# Designing a minibinder against a Thalassomonas chaperone

A phenylalanine presents its aromatic ring from a strand of the target, a type III secretion system chaperone from Thalassomonas. A 65-residue minibinder is modelled against the surface around it. All structures and effects described here come from prediction rather than measurement, and real binding may differ.

Target sequence: MNNTTDILNQWLQEISSASDTPLSLDQSHRCFIGTNNNVDLMVCGDPLSENFSVFLHICDMKDITDIEVFQALLALNLKPAYTCGGALAYDEGKQSLILTFSHEYQGLTAREFGNMLENLSQAVAPLQEYVKTLFDDASTSIQEQTAPNPLQMLRI

Starting binder: SLKMYSRGVKGLDLTDDERREHAIAKAELDASENDGDRYRRALAEFKRVFDRLRAIGRARKAARQ

Folding the sequences together gives this model.
Amino acid sequence: MNNTTDILNQWLQEISSASDTPLSLDQSHRCFIGTNNNVDLMVCGDPLSENFSVFLHICDMKDITDIEVFQALLALNLKPAYTCGGALAYDEGKQSLILTFSHEYQGLTAREFGNMLENLSQAVAPLQEYVKTLFDDASTSIQEQTAPNPLQMLRI
Amino acid sequence: SLKMYSRGVKGLDLTDDERREHAIAKAELDASENDGDRYRRALAEFKRVFDRLRAIGRARKAARQ
């Protein structure tokens, strides 16, 4: 509905009123946001939805082919402290890991909307660091898979 | 505090050629969504173009005050 994207556009303008490049939705109902902590956000409205969406780039996954990495990323979605109430997703076209977040318009103020964007933005660096450890551990686990299995060597 | 800004150039004091330069970089970014290497290059270029155009627009605004 046009009213929901108008609300989102109003919130974007209110939280950026002091900026020389104030925030607004484009023709596709999207707003690509930069931040002073080097986080990129994409805010998306959908005129057919009661929810808006936020997408944050976490890391490139170009050379990640290990299925165990993807399994670990899915498991991380069970831990909302790491995902800030969002969900990790893989954008296959861009070969990128993204954090997705969706929330209803109803009951929010522009201030609360801005606080949500700030909280999501602040979660990116710790999440990037944790995901990096998953990539490193998968590389180590591949090397360790060539070691003898202790259960195969049972001799008490 | 966290500051948020648009990566669009609508509010900046730019020439038509400069607005076109931004539009070309944005179009390449949009066209690259199914090619990870192309996307990463397009995103880096789009950010560089935006940062330069934002600096130009700010300098022109300051000179008129």

That phenylalanine is the target's F32. The binder's N-terminal loop runs alongside target residues 32 to 36, while its helix 2 reaches from the target's D20 across F32 to K62 and K94. Each mutant is compared with the parent sequence, meaning the best design so far.

## The N-terminal loop

Problem: Is the mutant with Y to Q at position 5 predicted to bind more strongly than the parent sequence?

Solution: No, far more weakly. The binder's Y5 lies against the target's G34 and T35, with a main-chain hydrogen bond to G34. With glutamine, the binder cannot be placed reliably. Glycine has no side chain, so G34 probably offers a flat surface that a ring covers better than a flexible polar group does.

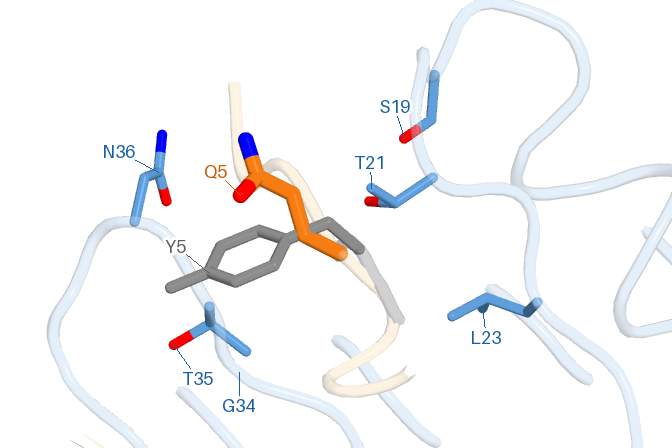
Y to Q at binder position 5 near target G34, T35 and N36, with the old side chain gray, the new one orange and target residues blue. Each close-up shows one of several predicted models, with close polar atoms joined by dashes; a bond that most other predictions lack is treated as absent in the text.

Problem: Should S to P at position 6 make binding worse?

Solution: Yes, it is expected to be worse. The binder's S6 touches the target's T21 and L23 and hydrogen-bonds to T21 through its backbone. Proline keeps the touch but loses the hydrogen bonding, plausibly because it has no backbone NH and restricts the loop's shape.

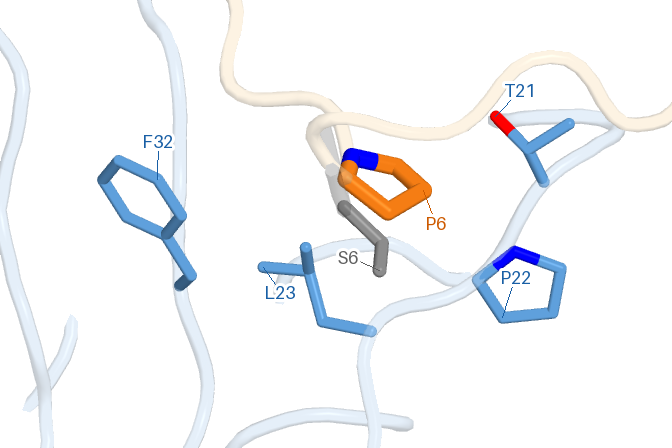
S to P at binder position 6, with target T21, P22, L23 and F32.

## Helix 2 and the loop before it

Problem: Is Y to D at position 39 predicted to strengthen or weaken binding?

Solution: It is predicted to weaken it greatly. The binder's Y39 rests against the target's K94, and the aspartate mutant has no dependable bound arrangement. An acid might seem a natural partner for lysine, but much of lysine is hydrocarbon, which a broad ring probably covers better.

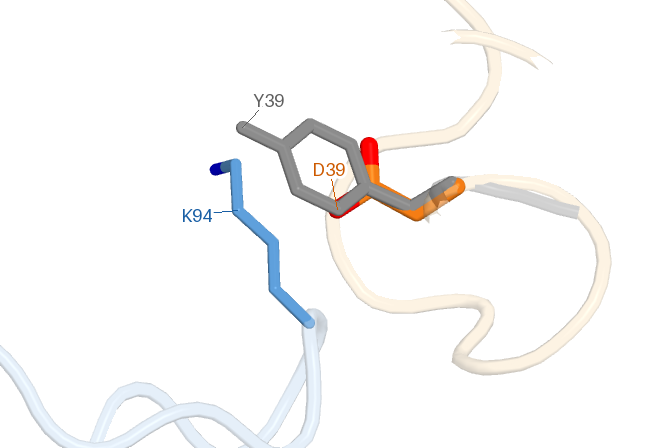
Y to D at binder position 39 beside target K94, with the mutant laid onto the earlier design's pose.

Problem: Which way does predicted affinity move with G to N at position 36 together with R to E at position 40?

Solution: Downward. The binder's R40 forms a salt bridge with the target's D60, whereas E40 puts a negative charge beside that acid. N36 adds hydrogen bonds to the target's D60 and the backbone of K94, but the binder's D35 loses its main-chain bond to the target's G93. Charge repulsion is a plausible cause, though neither substitution is tested alone.

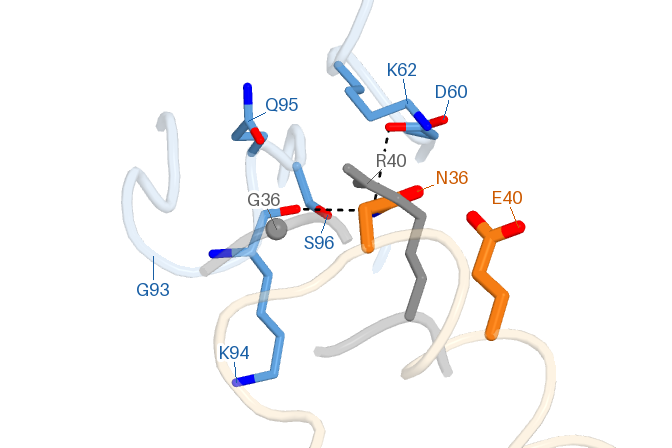
G to N at binder position 36 and R to E at position 40, with target D60, K62 and G93 to S96.

Problem: What does E to W at position 33 do to binding?

Solution: It severely impairs predicted binding. The binder's E33 only grazes the target's G93 and K94, yet with tryptophan the model finds no convincing complex. Such slight contact does not explain so large an effect.

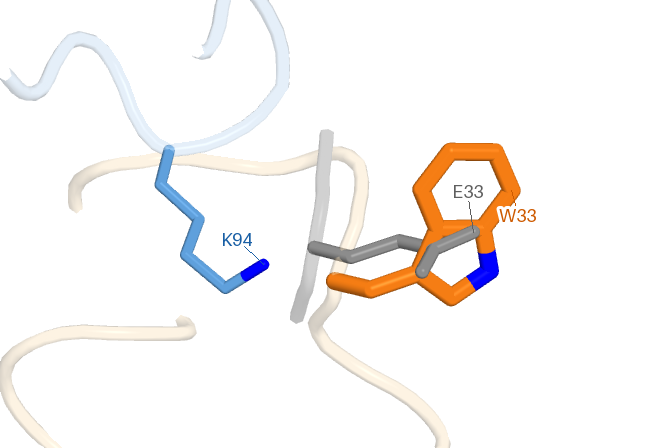
E to W at binder position 33, beside target K94.

## The binder's loops along the target's strands

Problem: Does Y to L at position 5 damage the interface?

Solution: Yes, predicted binding suffers badly. As with glutamine, the tyrosine's fit over the target's G34 and T35 gives way to an uncertain placement. Leucine is hydrophobic, so greasiness alone seems insufficient, and the ring's size and flatness probably matter.

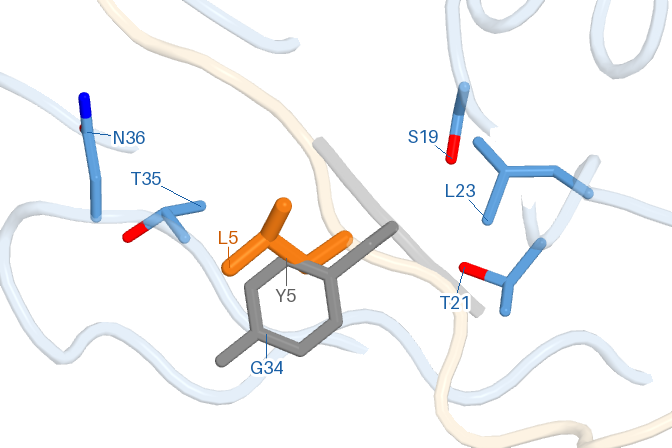
Y to L at binder position 5, with target T21, L23, G34, T35 and N36.

Problem: Is the mutant with M to G at position 4 predicted to be a stronger binder?

Solution: No, a weaker one. The binder's M4 nestles among the target's I33, L117 and E118, while glycine merely brushes I33. The binder's L2 also trades the target's N37 and E118 for L117. Methionine appears to anchor the loop in a largely hydrophobic patch.

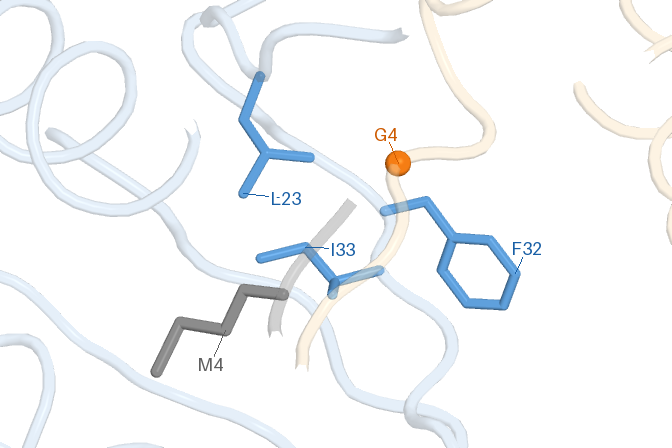
M to G at binder position 4, with target L23, F32 and I33 and the old binder laid onto the new pose.

Problem: Should the mutant with S to W at position 6 bind worse than the parent sequence?

Solution: Yes, the prediction is worse. Like proline, tryptophan touches the target's T21 and L23 but gives up the backbone hydrogen bonding to T21. Tryptophan does have a backbone NH, so here bulk may hold the chain out of position.

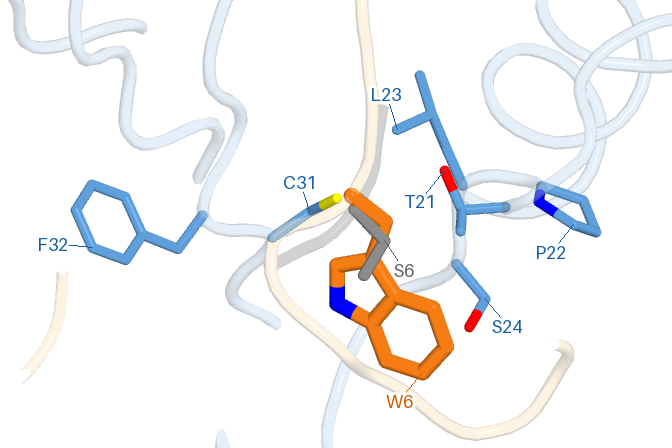
S to W at binder position 6, with target T21 to S24, C31 and F32.

Problem: Is E to H at position 33 predicted to strengthen or weaken binding?

Solution: To weaken it, though less than tryptophan does. Histidine skims the target's G93 and K94 just as glutamate does, and the binder's R40 even gains a hydrogen bond to the target's Q95. The contacts leave the result unexplained, although both replacements remove a negative charge near a target lysine.

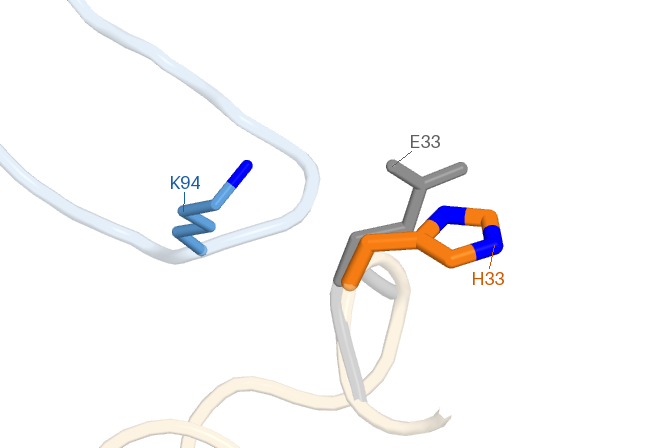
E to H at binder position 33, beside target K94.

Problem: In which direction does S to G at position 6 move predicted affinity?

Solution: Upward. Glycine gives up serine's packing against the target's T21 and L23 but keeps the backbone hydrogen bonding to T21. The binder's L29 now meets the target's F32, and its E33 meets K94. Taken with proline and tryptophan, this suggests that backbone fit matters more here than side-chain contact. The mutant becomes the parent sequence.

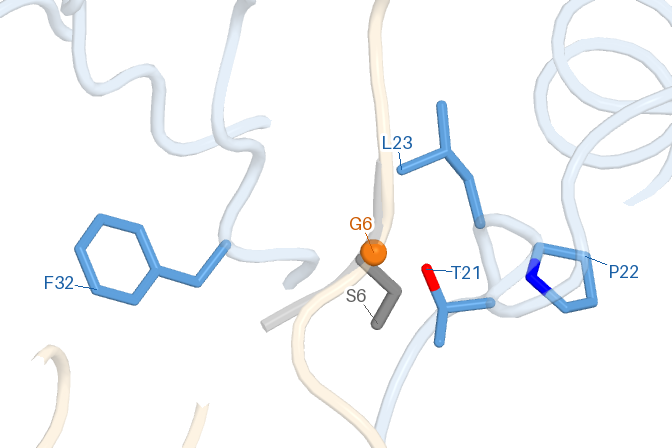
S to G at binder position 6, with target T21, P22, L23 and F32.

## The central strands and their flanks

Problem: What effect does K to N at position 47 have on binding?

Solution: It impairs predicted binding. The binder's K47 forms a salt bridge with the target's D40, while the shorter, neutral asparagine only grazes the target's F32. The newly gained contacts of the binder's L29 and E33 also disappear. Reach and positive charge both seem useful here.

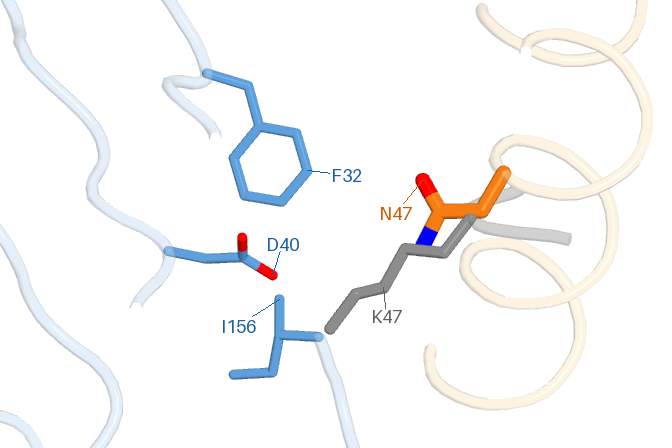
K to N at binder position 47, with target F32, D40 and I156.

Problem: Do L to I at position 2 and K to H at position 3 together damage the interface?

Solution: No, they likely benefit binding. The binder's I2 retains leucine's contacts with the target's T35, N37 and E118 and adds Q122. H3 lies against the target's N36 and keeps lysine's backbone hydrogen bonds to it. Broader packing may explain the gain, but the pair does not show which substitution is responsible. Both join G6 in the parent sequence.

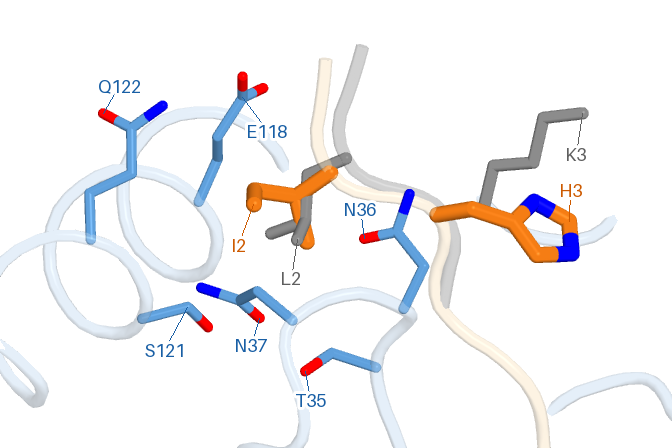
L to I at binder position 2 and K to H at position 3, with target T35 to N37, E118, S121 and Q122.

Problem: Does G to N at position 8 give a stronger binder in the model?

Solution: No, an about equivalent one. The binder's G8 scarcely meets the target's T21, and asparagine adds only glancing contact with P22 and S24. The position seems peripheral, and the parent sequence keeps glycine.

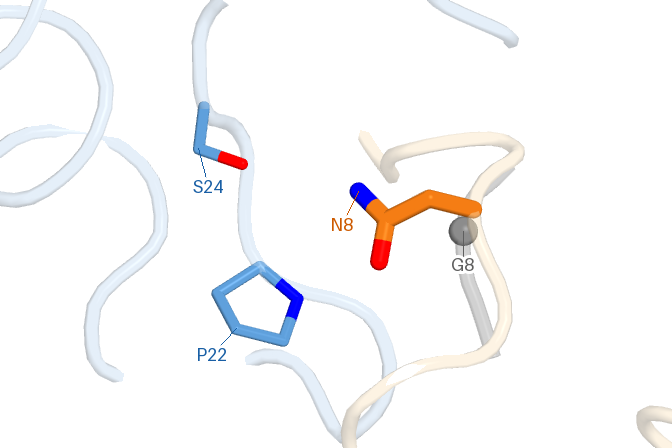
G to N at binder position 8, with target P22 and S24.

Problem: Should binding be worse with R to N at position 54?

Solution: Yes, it is computed to be worse. The binder's R54 pairs with the target's D20 and leans on T21, whereas asparagine loses the salt bridge and hardly reaches T21. The binder's K61 picks up a salt bridge to D20, apparently without making up the loss.

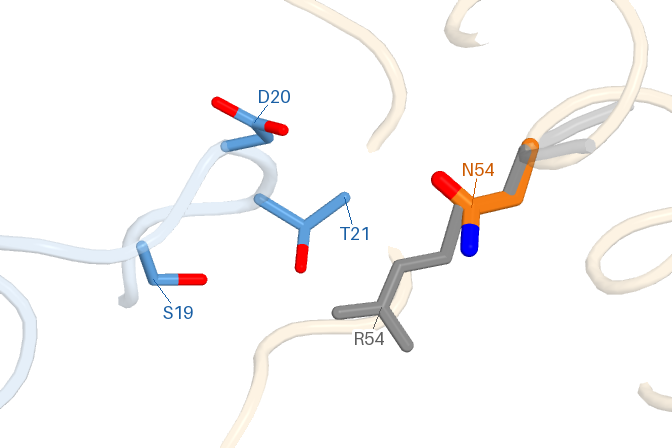
R to N at binder position 54, with target S19, D20 and T21.

Problem: Is M to E at position 4 predicted to strengthen or weaken binding?

Solution: To weaken it greatly. Methionine's contacts with the target's I33, L117 and E118 vanish, and glutamate finds no lasting partner. New contacts elsewhere, including binder K26 with target D26, do not compensate. Glycine simply vacates this patch, while glutamate probably adds the cost of a charge near hydrophobic residues and the acidic E118.

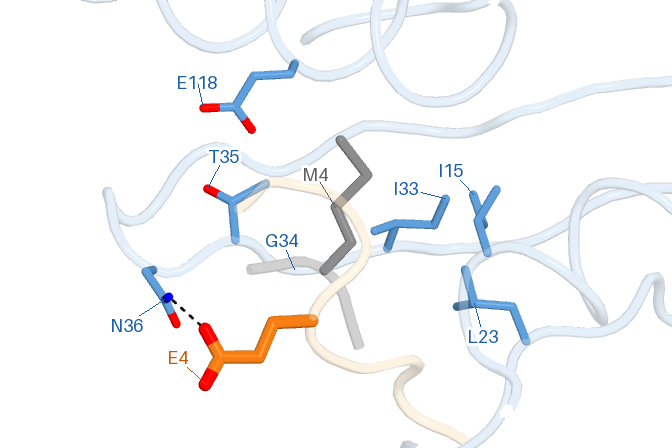
M to E at binder position 4, with target I15, L23, I33 to N36 and E118.

Problem: Which way does modelled affinity move with R to Y at position 7?

Solution: Upward. The binder's R7 touches the target's F32 and forms a salt bridge with D40. Tyrosine spreads over F32, I33 and G34 and reaches D40 with a hydrogen bond instead. Near the target's R30, the binder loses both a salt bridge from D30 and an unfavorable approach by K26. The ring's wider coverage of the strand probably outweighs the lost charge, and the substitution is kept.

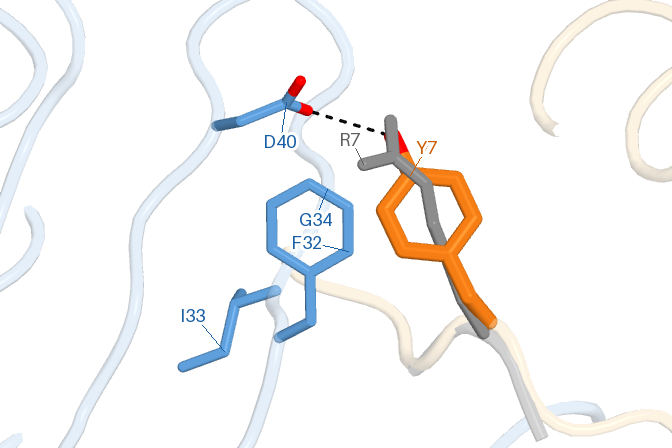
R to Y at binder position 7, with target F32, I33, G34 and D40.

## The whole interface

The best design carries L to I at position 2, K to H at position 3, S to G at position 6 and R to Y at position 7. It is predicted to bind far better than the starting binder, with a confidently modelled interface.

Final binder: SIHMYGYGVKGLDLTDDERREHAIAKAELDASENDGDRYRRALAEFKRVFDRLRAIGRARKAARQ

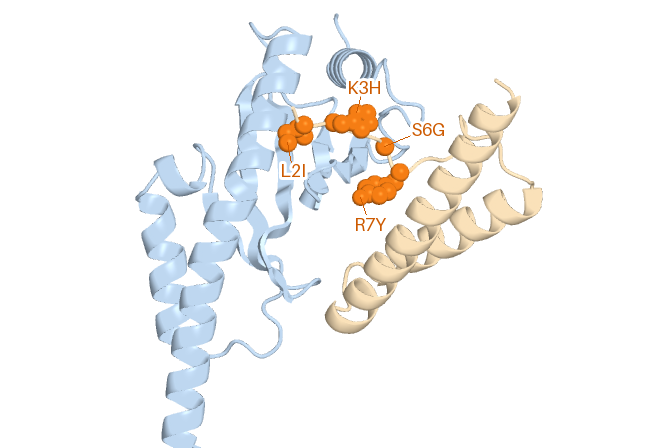
The final complex, with the target pale blue, the binder pale orange and side chains that differ from the start as orange spheres.

The predictions favor an N-terminal loop whose backbone hydrogen-bonds to the target's N36, G34 and T21. In the binder, they favor hydrophobic methionine at position 4, tyrosine at 5, a tiny residue at 6, and at 7 a ring that covers the strand and hydrogen-bonds to the target's D40. Isoleucine at 2 and histidine at 3 are supported as a pair.

Along helix 2, the modelled interface rests on binder Y39 against target K94, binder L43 and F46 against target F32, and long positive side chains facing acids: binder R40, K47 and R54 opposite target D60, D40 and D20. The predictions argue against glycine or an acid at binder position 4, glutamine or leucine at 5, proline or bulk at 6, tryptophan or histidine in place of E33, aspartate at 39, and short neutral residues at 47 and 54. An acid at 40 is also suspect, though it is seen only alongside another substitution.